# A two-helix minibinder against a DUF6985 protein

The surface covered by this 63-residue minibinder belonged to a DUF6985 domain-containing protein from Betaproteobacteria. One part was a helix and the loop following it, rich in alanine and proline. The other combined a partly acidic loop with the target's C-terminal tail. Every structure and binding outcome here came from computation, and nothing was measured.

Target sequence: MFGLFKTPSFRDPALGELRRQGGMWRAEIALGDIRAPLALPGSRAAPDPQALAIARSIPTDYPDWRAGIAASLFEHYAPYAEAVATGAPEAHAENPPRISQPDQVWQHAAVEFVAVITLDGEPGVEIGYRVAWDEEHTLGARLRNGRLLELNGSVLPP

Starting binder sequence: SKAERALSALLKIYKAGQKRLKKAKKRYVESGGTKKTTEHVKKEIKFLEKIGKKINETLKEEQ

Modelled complex:
Amino acid sequence: MFGLFKTPSFRDPALGELRRQGGMWRAEIALGDIRAPLALPGSRAAPDPQALAIARSIPTDYPDWRAGIAASLFEHYAPYAEAVATGAPEAHAENPPRISQPDQVWQHAAVEFVAVITLDGEPGVEIGYRVAWDEEHTLGARLRNGRLLELNGSVLPP
Amino acid sequence: SKAERALSALLKIYKAGQKRLKKAKKRYVESGGTKKTTEHVKKEIKFLEKIGKKINETLKEEQ
Repeated sequence: MFGLFKTPSFRDPALGELRRQGGMWRAEIALGDIRAPLALPGSRAAPDPQALAIARSIPTDYPDWRAGIAASLFEHYAPYAEAVATGAPEAHAENPPRISQPDQVWQHAAVEFVAVITLDGEPGVEIGYRVAWDEEHTLGARLRNGRLLELNGSVLPP
Repeated sequence: SKAERALSALLKIYKAGQKRLKKAKKRYVESGGTKKTTEHVKKEIKFLEKIGKKINETLKEEQ
């Protein structure tokens, strides 16, 4: 039997156990009624303290972000819906969802991951969404200091 | 017209894709061409080819 493999771990009082994998510290994080994968930067010894502080606030801040993210997702949806409605050759799923206002996006979008990333030299939050109208992409909502900076139309999971 | 609206919608999707490709290429260069960033660039090129094909099909239907 070759030696014991020890996955580095770190215990945070709010976030629970994080484990090092793929160059990131990974855990689950609560976003209301769901849980999502969380990825934080850091050394092999520990997550970055600033990333931990940001991540600890995400569960309590996320409800305040949802309206702005929904509006941004709805804006992304609009040209896909228009293309289908006008009979253009289909650019995505055969039966795109019918969404008539921003809050309805949540019936057709799911959180794939939450990450703390660097945005223009400063830490921020990226929430990756899978959406029914563009199955080829993960959309990245990028936030800093409670403000949605952009919705990136194609991001990579951490 | 209906075809003009379809073309406008497809052009919006295409322009967004061009912007994503530019960002993916920048990430590819910065990473030194990892497998992950290479596949990201390829995905965006393939997406643009698909949308461009639909634009051409829409233009033909105008005739």

Each mutant was made from the best design up to that point, called the parent, and compared with it.

## The target's tail, helix and adjoining loop

The binder carrying K36W was predicted to underperform the parent in binding the target. Lys36, on binder helix 2, had rested against target Leu156 and hydrogen-bonded to the backbone of Pro157. With tryptophan, the binder could not be placed reliably, perhaps because a rigid ring could not mimic a flexible chain with a donor at its tip. The parent was kept.

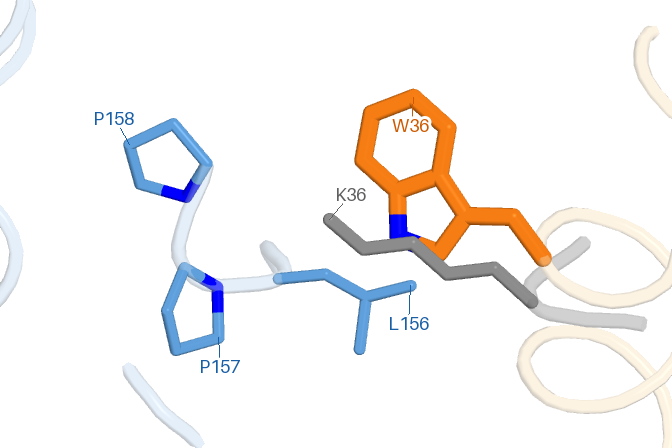
K36W beside target Leu156, Pro157 and Pro158, with the old side chain in gray, the new one in orange and target residues in blue. Throughout, dashed lines are the polar contacts of just the one model drawn; the text counts only contacts that most of the models share.

The next change, L10M+R27L, left the predicted hold on the target neither tighter nor looser. On binder helix 1, Leu10 had only grazed target Ala83 and Ala88, whereas methionine settled against Ala88. Leu27 removed a positive charge near target Arg142 but made no lasting contact, and binder Arg20 gained contact with target His137. These plausible gains brought no net benefit, so neither substitution was retained.

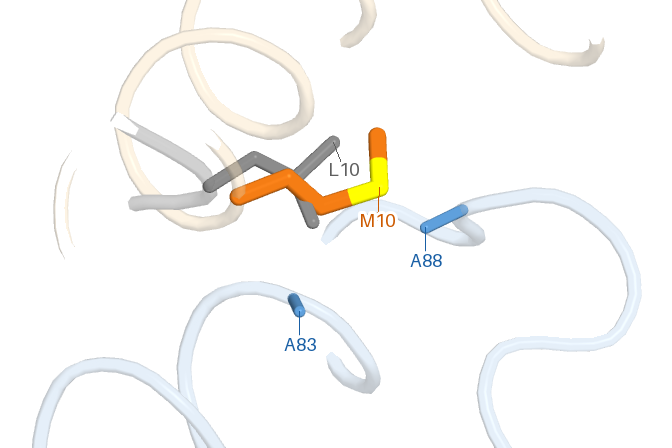
L10M beside target Ala83 and Ala88.

After K54N, the binder showed about the same computed affinity as the parent. Lys54, on binder helix 2, had leaned on target Glu90. Asparagine lay against target Pro89 and hydrogen-bonded to the backbone of both loop residues. Such bonds replace bonds to water, which may explain why they added little. The parent stayed.

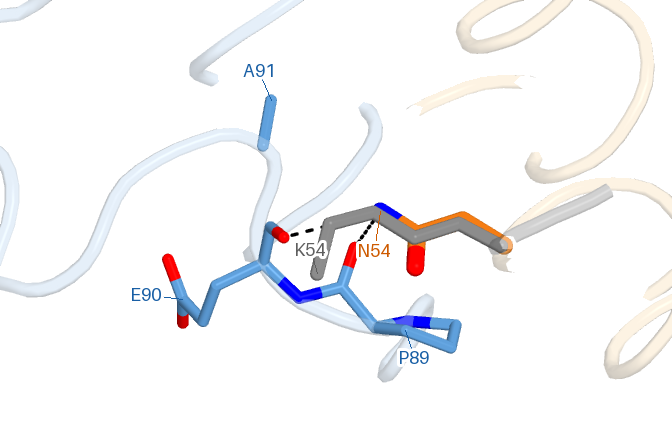
K54N beside target Pro89, Glu90 and Ala91.

Put simply, I13M+T58F was predicted to make the binder stick far less tightly. Ile13, on binder helix 1, had sat against target Pro79 and Tyr80, while Thr58 on helix 2 scarcely reached target Pro89. The mutant had no dependable binding geometry and was dropped. Losing isoleucine's branched shape or adding a bulky ring could have spoiled the fit, but the two were not separated.

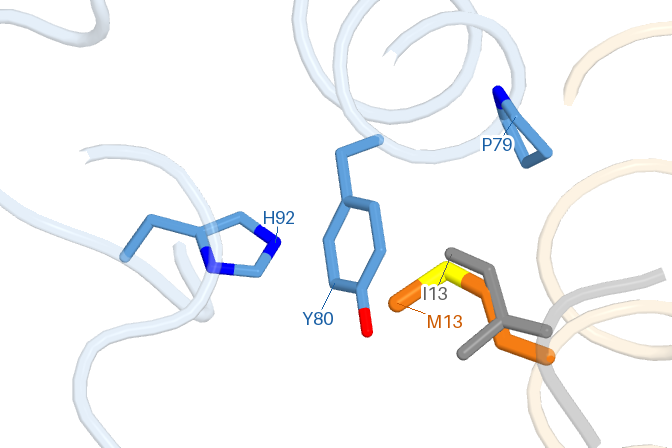
I13M beside target Pro79, Tyr80 and His92.

The mutant carrying A6R+K36R outperformed the parent in predicted binding. Ala6, on binder helix 1, had contacted target Ala88. Arginine instead lay along target Thr86 and Gly87, where the helix ended, and its backbone hydrogen-bonded to Thr86. Binder Arg36 preserved lysine's contacts with target Leu156 and Pro157, and binder Ala9 gained contact with target Pro79. Although the contacts changed more at position 6, neither substitution could be credited alone. Both were carried forward.

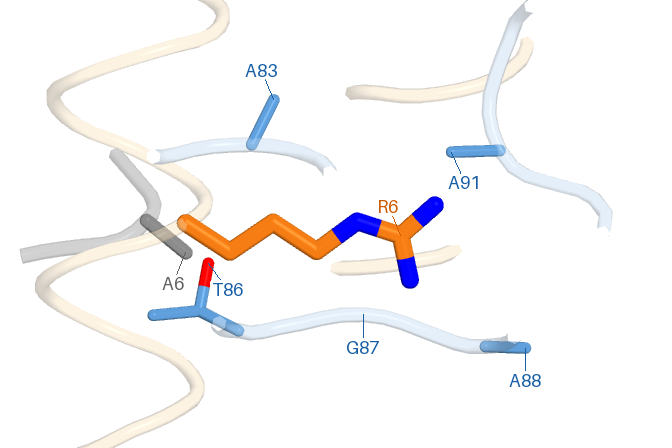
A6R beside target Thr86, Gly87 and Ala88.

With the change R36V, the modelled hold became looser. Valine only brushed target Leu156, and its side chain could not replace arginine's hydrogen bond to the Pro157 backbone. Binder Arg6 gained a bond to the backbone of target Ala83, but in this parent that apparently did not offset the lost grip on the tail. Arginine stayed.

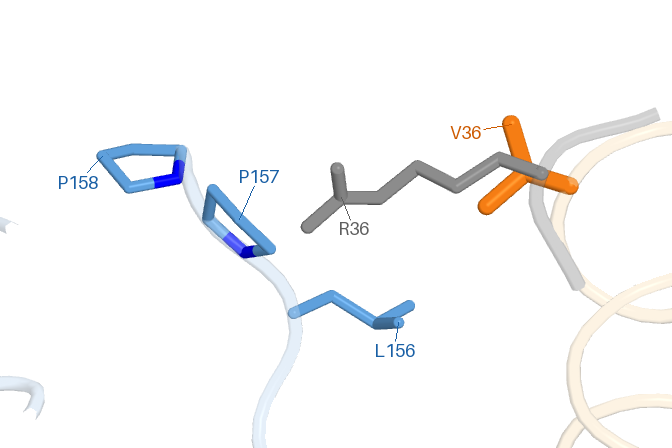
R36V beside target Leu156, Pro157 and Pro158.

After K54Q, the binder showed a gain in predicted affinity. Lysine had only skimmed target Glu90 and His92 in this parent, and glutamine touched Ala88, Glu90 and Ala91 just as lightly, so the local contacts did not explain the gain. The effect may have been indirect, since binder Arg6 added a hydrogen bond to the backbone of target Thr86 and contact with Ala88. This mutant became the parent.

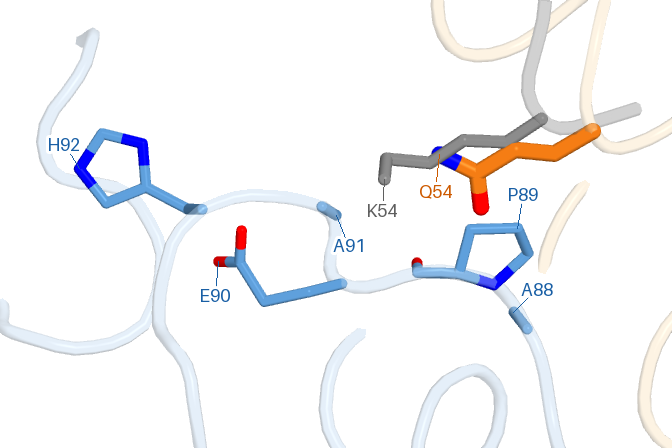
K54Q beside the target loop from Ala88 to His92.

## The helix face and the patch around target Ser154

In plain terms, A9L made the binder stick far less tightly in the prediction. Ala9, on binder helix 1, had nestled against Glu82 and Ala83 of the target helix. Leucine yielded no trustworthy placement and was discarded. Closely packed helices often leave room for little more than a methyl group, so crowding was a likely cause.

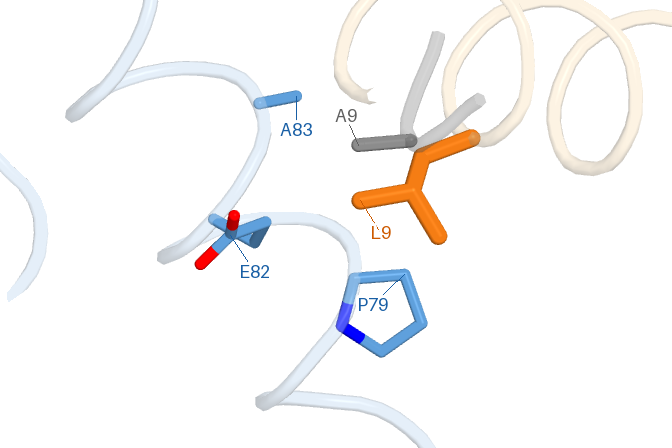
A9L beside target Pro79, Glu82 and Ala83.

The binder carrying H40Q roughly matched the parent in computed binding. His40, on binder helix 2, had hydrogen-bonded to target Ser154 and rested on Leu156. Glutamine kept only the Leu156 contact, while binder Glu44 gained packing against target His137. The histidine's bond thus appeared dispensable, though the parent was kept.

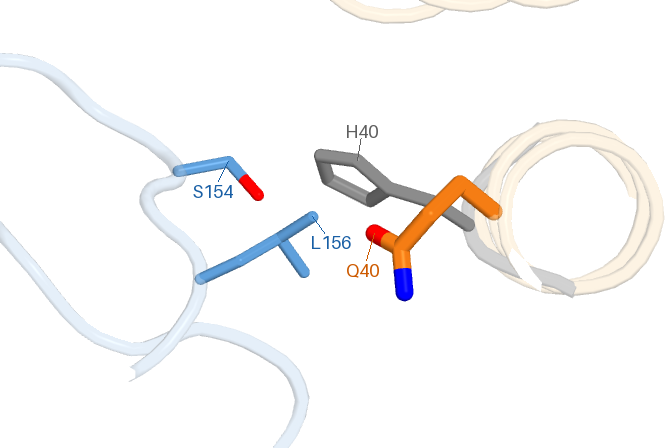
H40Q beside target Ser154 and Leu156.

The change E44F left the predicted hold much looser. Glu44, one turn further along binder helix 2, had hydrogen-bonded to target His137 and Ser154, bridging the acidic loop and the tail. No reliable complex emerged with phenylalanine, probably because a large nonpolar ring could satisfy neither polar partner. Glutamate was retained.

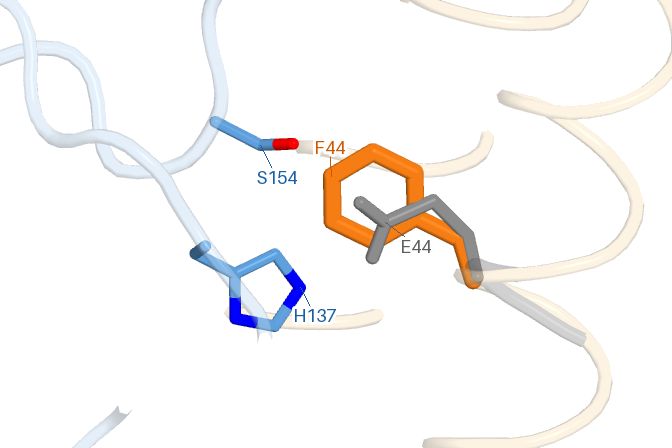
E44F, with the mutant laid onto the parent's pose, beside target His137 and Ser154.

After R20N, the binder showed a large gain in predicted affinity. Arginine and asparagine at this site on binder helix 1 both lay against target Gly153 and Ser154, so the contacts offered no clear explanation. A short, neutral side chain may have fitted this close approach more easily than a long, charged one. The mutant became the new parent.

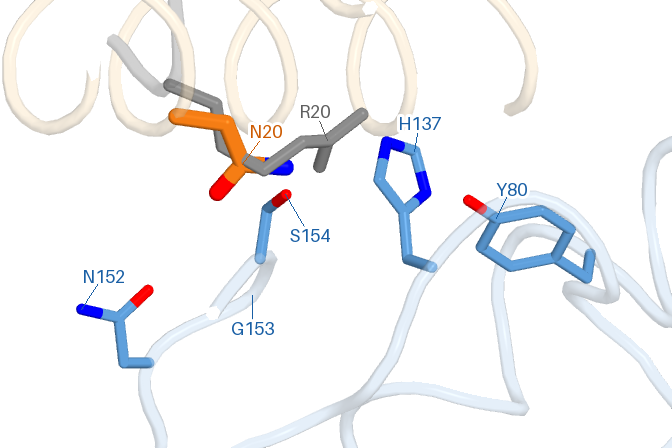
R20N beside target Tyr80, His137, Asn152, Gly153 and Ser154.

## The tail and the rim of the interface

Simply put, R27H was expected to leave the binder sticking much as before. Arg27, on binder helix 1, had stood near the likewise positive target Arg142. Histidine removed that pairing and only grazed target Leu156. Together with the earlier leucine mutant, this suggested that any repulsion was mild, and the parent stayed.

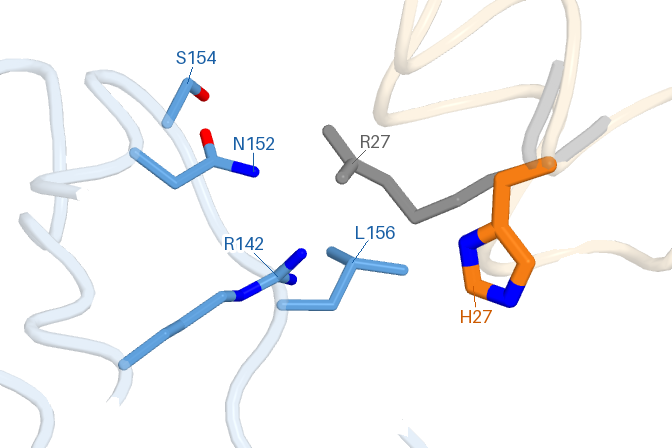
R27H beside target Arg142, Asn152, Ser154 and Leu156.

The mutant carrying R36V, now made from the newer parent, about matched it in predicted binding. Valine again lost the bond to target Pro157 and scarcely met Leu156. This time, however, binder Arg36 had not been packed against Leu156, so there may have been less to lose. The cost of the substitution thus depended on its background. It was not carried forward.

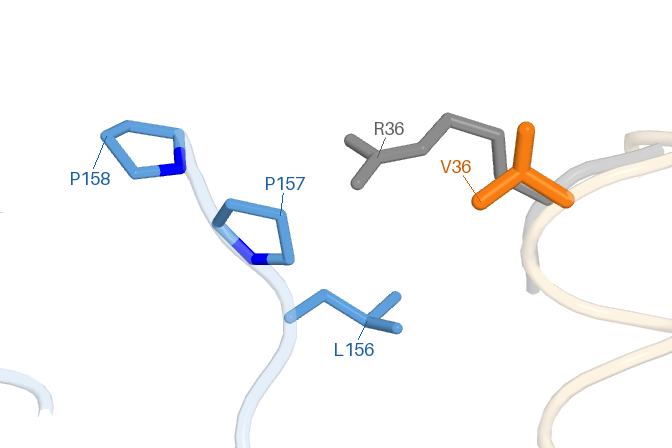
R36V in the newer parent, beside target Leu156, Pro157 and Pro158.

With the change E57K, the computed hold was essentially unaltered. Glu57, on binder helix 2, had touched target Pro89 in the starting design but had no persistent partner in this parent, and lysine found none either. The reversed charge probably faced solvent, and the parent was kept.

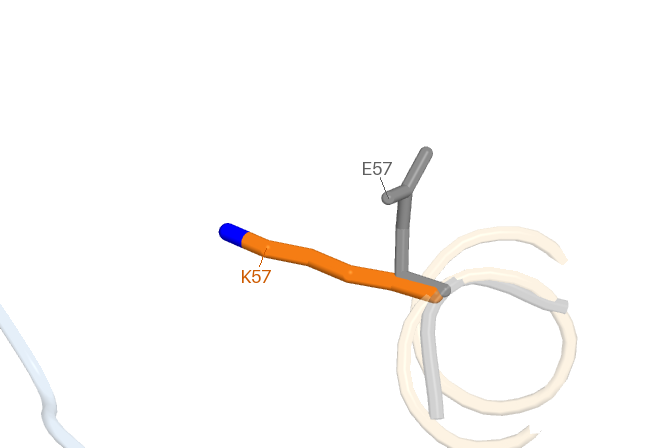
E57K, with no target residue close enough to be drawn.

After H40F, predicted affinity remained on a par with the parent's. Phenylalanine gave up the hydrogen bond to target Ser154 and lay against Val155 and Leu156. Elsewhere, binder Arg6 bonded to the backbone of target Ala83, binder Arg36 met target Leu156, and binder Arg27 no longer approached target Arg142. Nonpolar packing seemed an adequate alternative here, but histidine stayed.

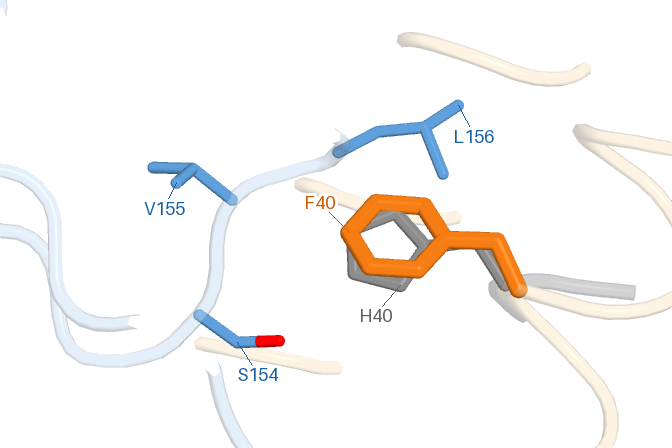
H40F beside target Ser154, Val155 and Leu156.

In short, Q54M was predicted to leave the binder sticking about as tightly as before. Glutamine had lightly touched target Ala88 and Pro89, and methionine made no consistent contact. This suggested that the earlier benefit of K54Q did not depend on the amide itself. Methionine was not adopted.

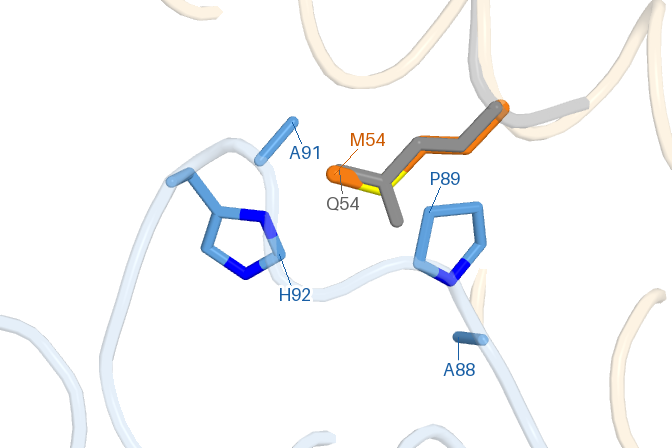
Q54M beside target Ala88, Pro89, Ala91 and His92.

## The whole interface

The best design carried A6R+R20N+K36R+K54Q. It ranked far above the start in predicted binding, and its interface was modelled with confidence.

Final binder sequence: SKAERRLSALLKIYKAGQKNLKKAKKRYVESGGTKRTTEHVKKEIKFLEKIGKQINETLKEEQ

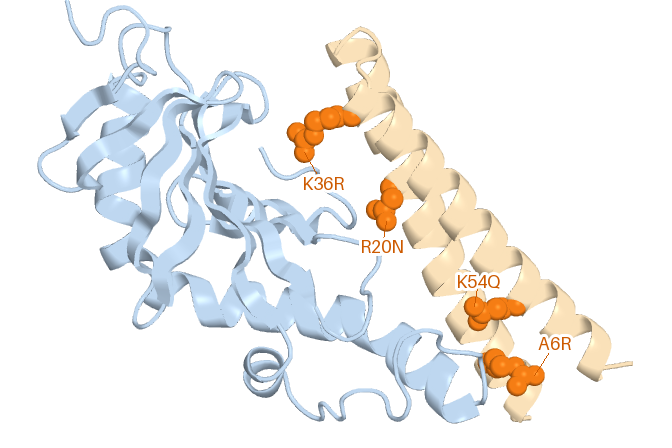
The final complex, with the target in pale blue, the binder in pale orange and the side chains that differ from the start as orange spheres.

Against the target helix, the predictions favored a small side chain at binder position 9 and retention of the branched Ile13, although the latter was changed only in a pair. Against target His137 and Ser154, they favored a hydrogen-bonding residue such as binder Glu44. The short, neutral Asn20 gave the binder its largest predicted gain, and glutamine was preferred to lysine at position 54, where methionine did about as well as glutamine. Arginines at binder positions 6 and 36 were favored together, with a long donor at 36 mattering in some parents more than others.

Salt bridges joined binder Arg5, Lys23 and Lys50 to target Glu82, Glu150 and Glu136, respectively, but their worth went untested. Binder positions 27, 40 and 57 tolerated the substitutions tried. The predictions argued mainly against bulk at position 9, large aromatic rings at 36 and 44, and the combination I13M+T58F.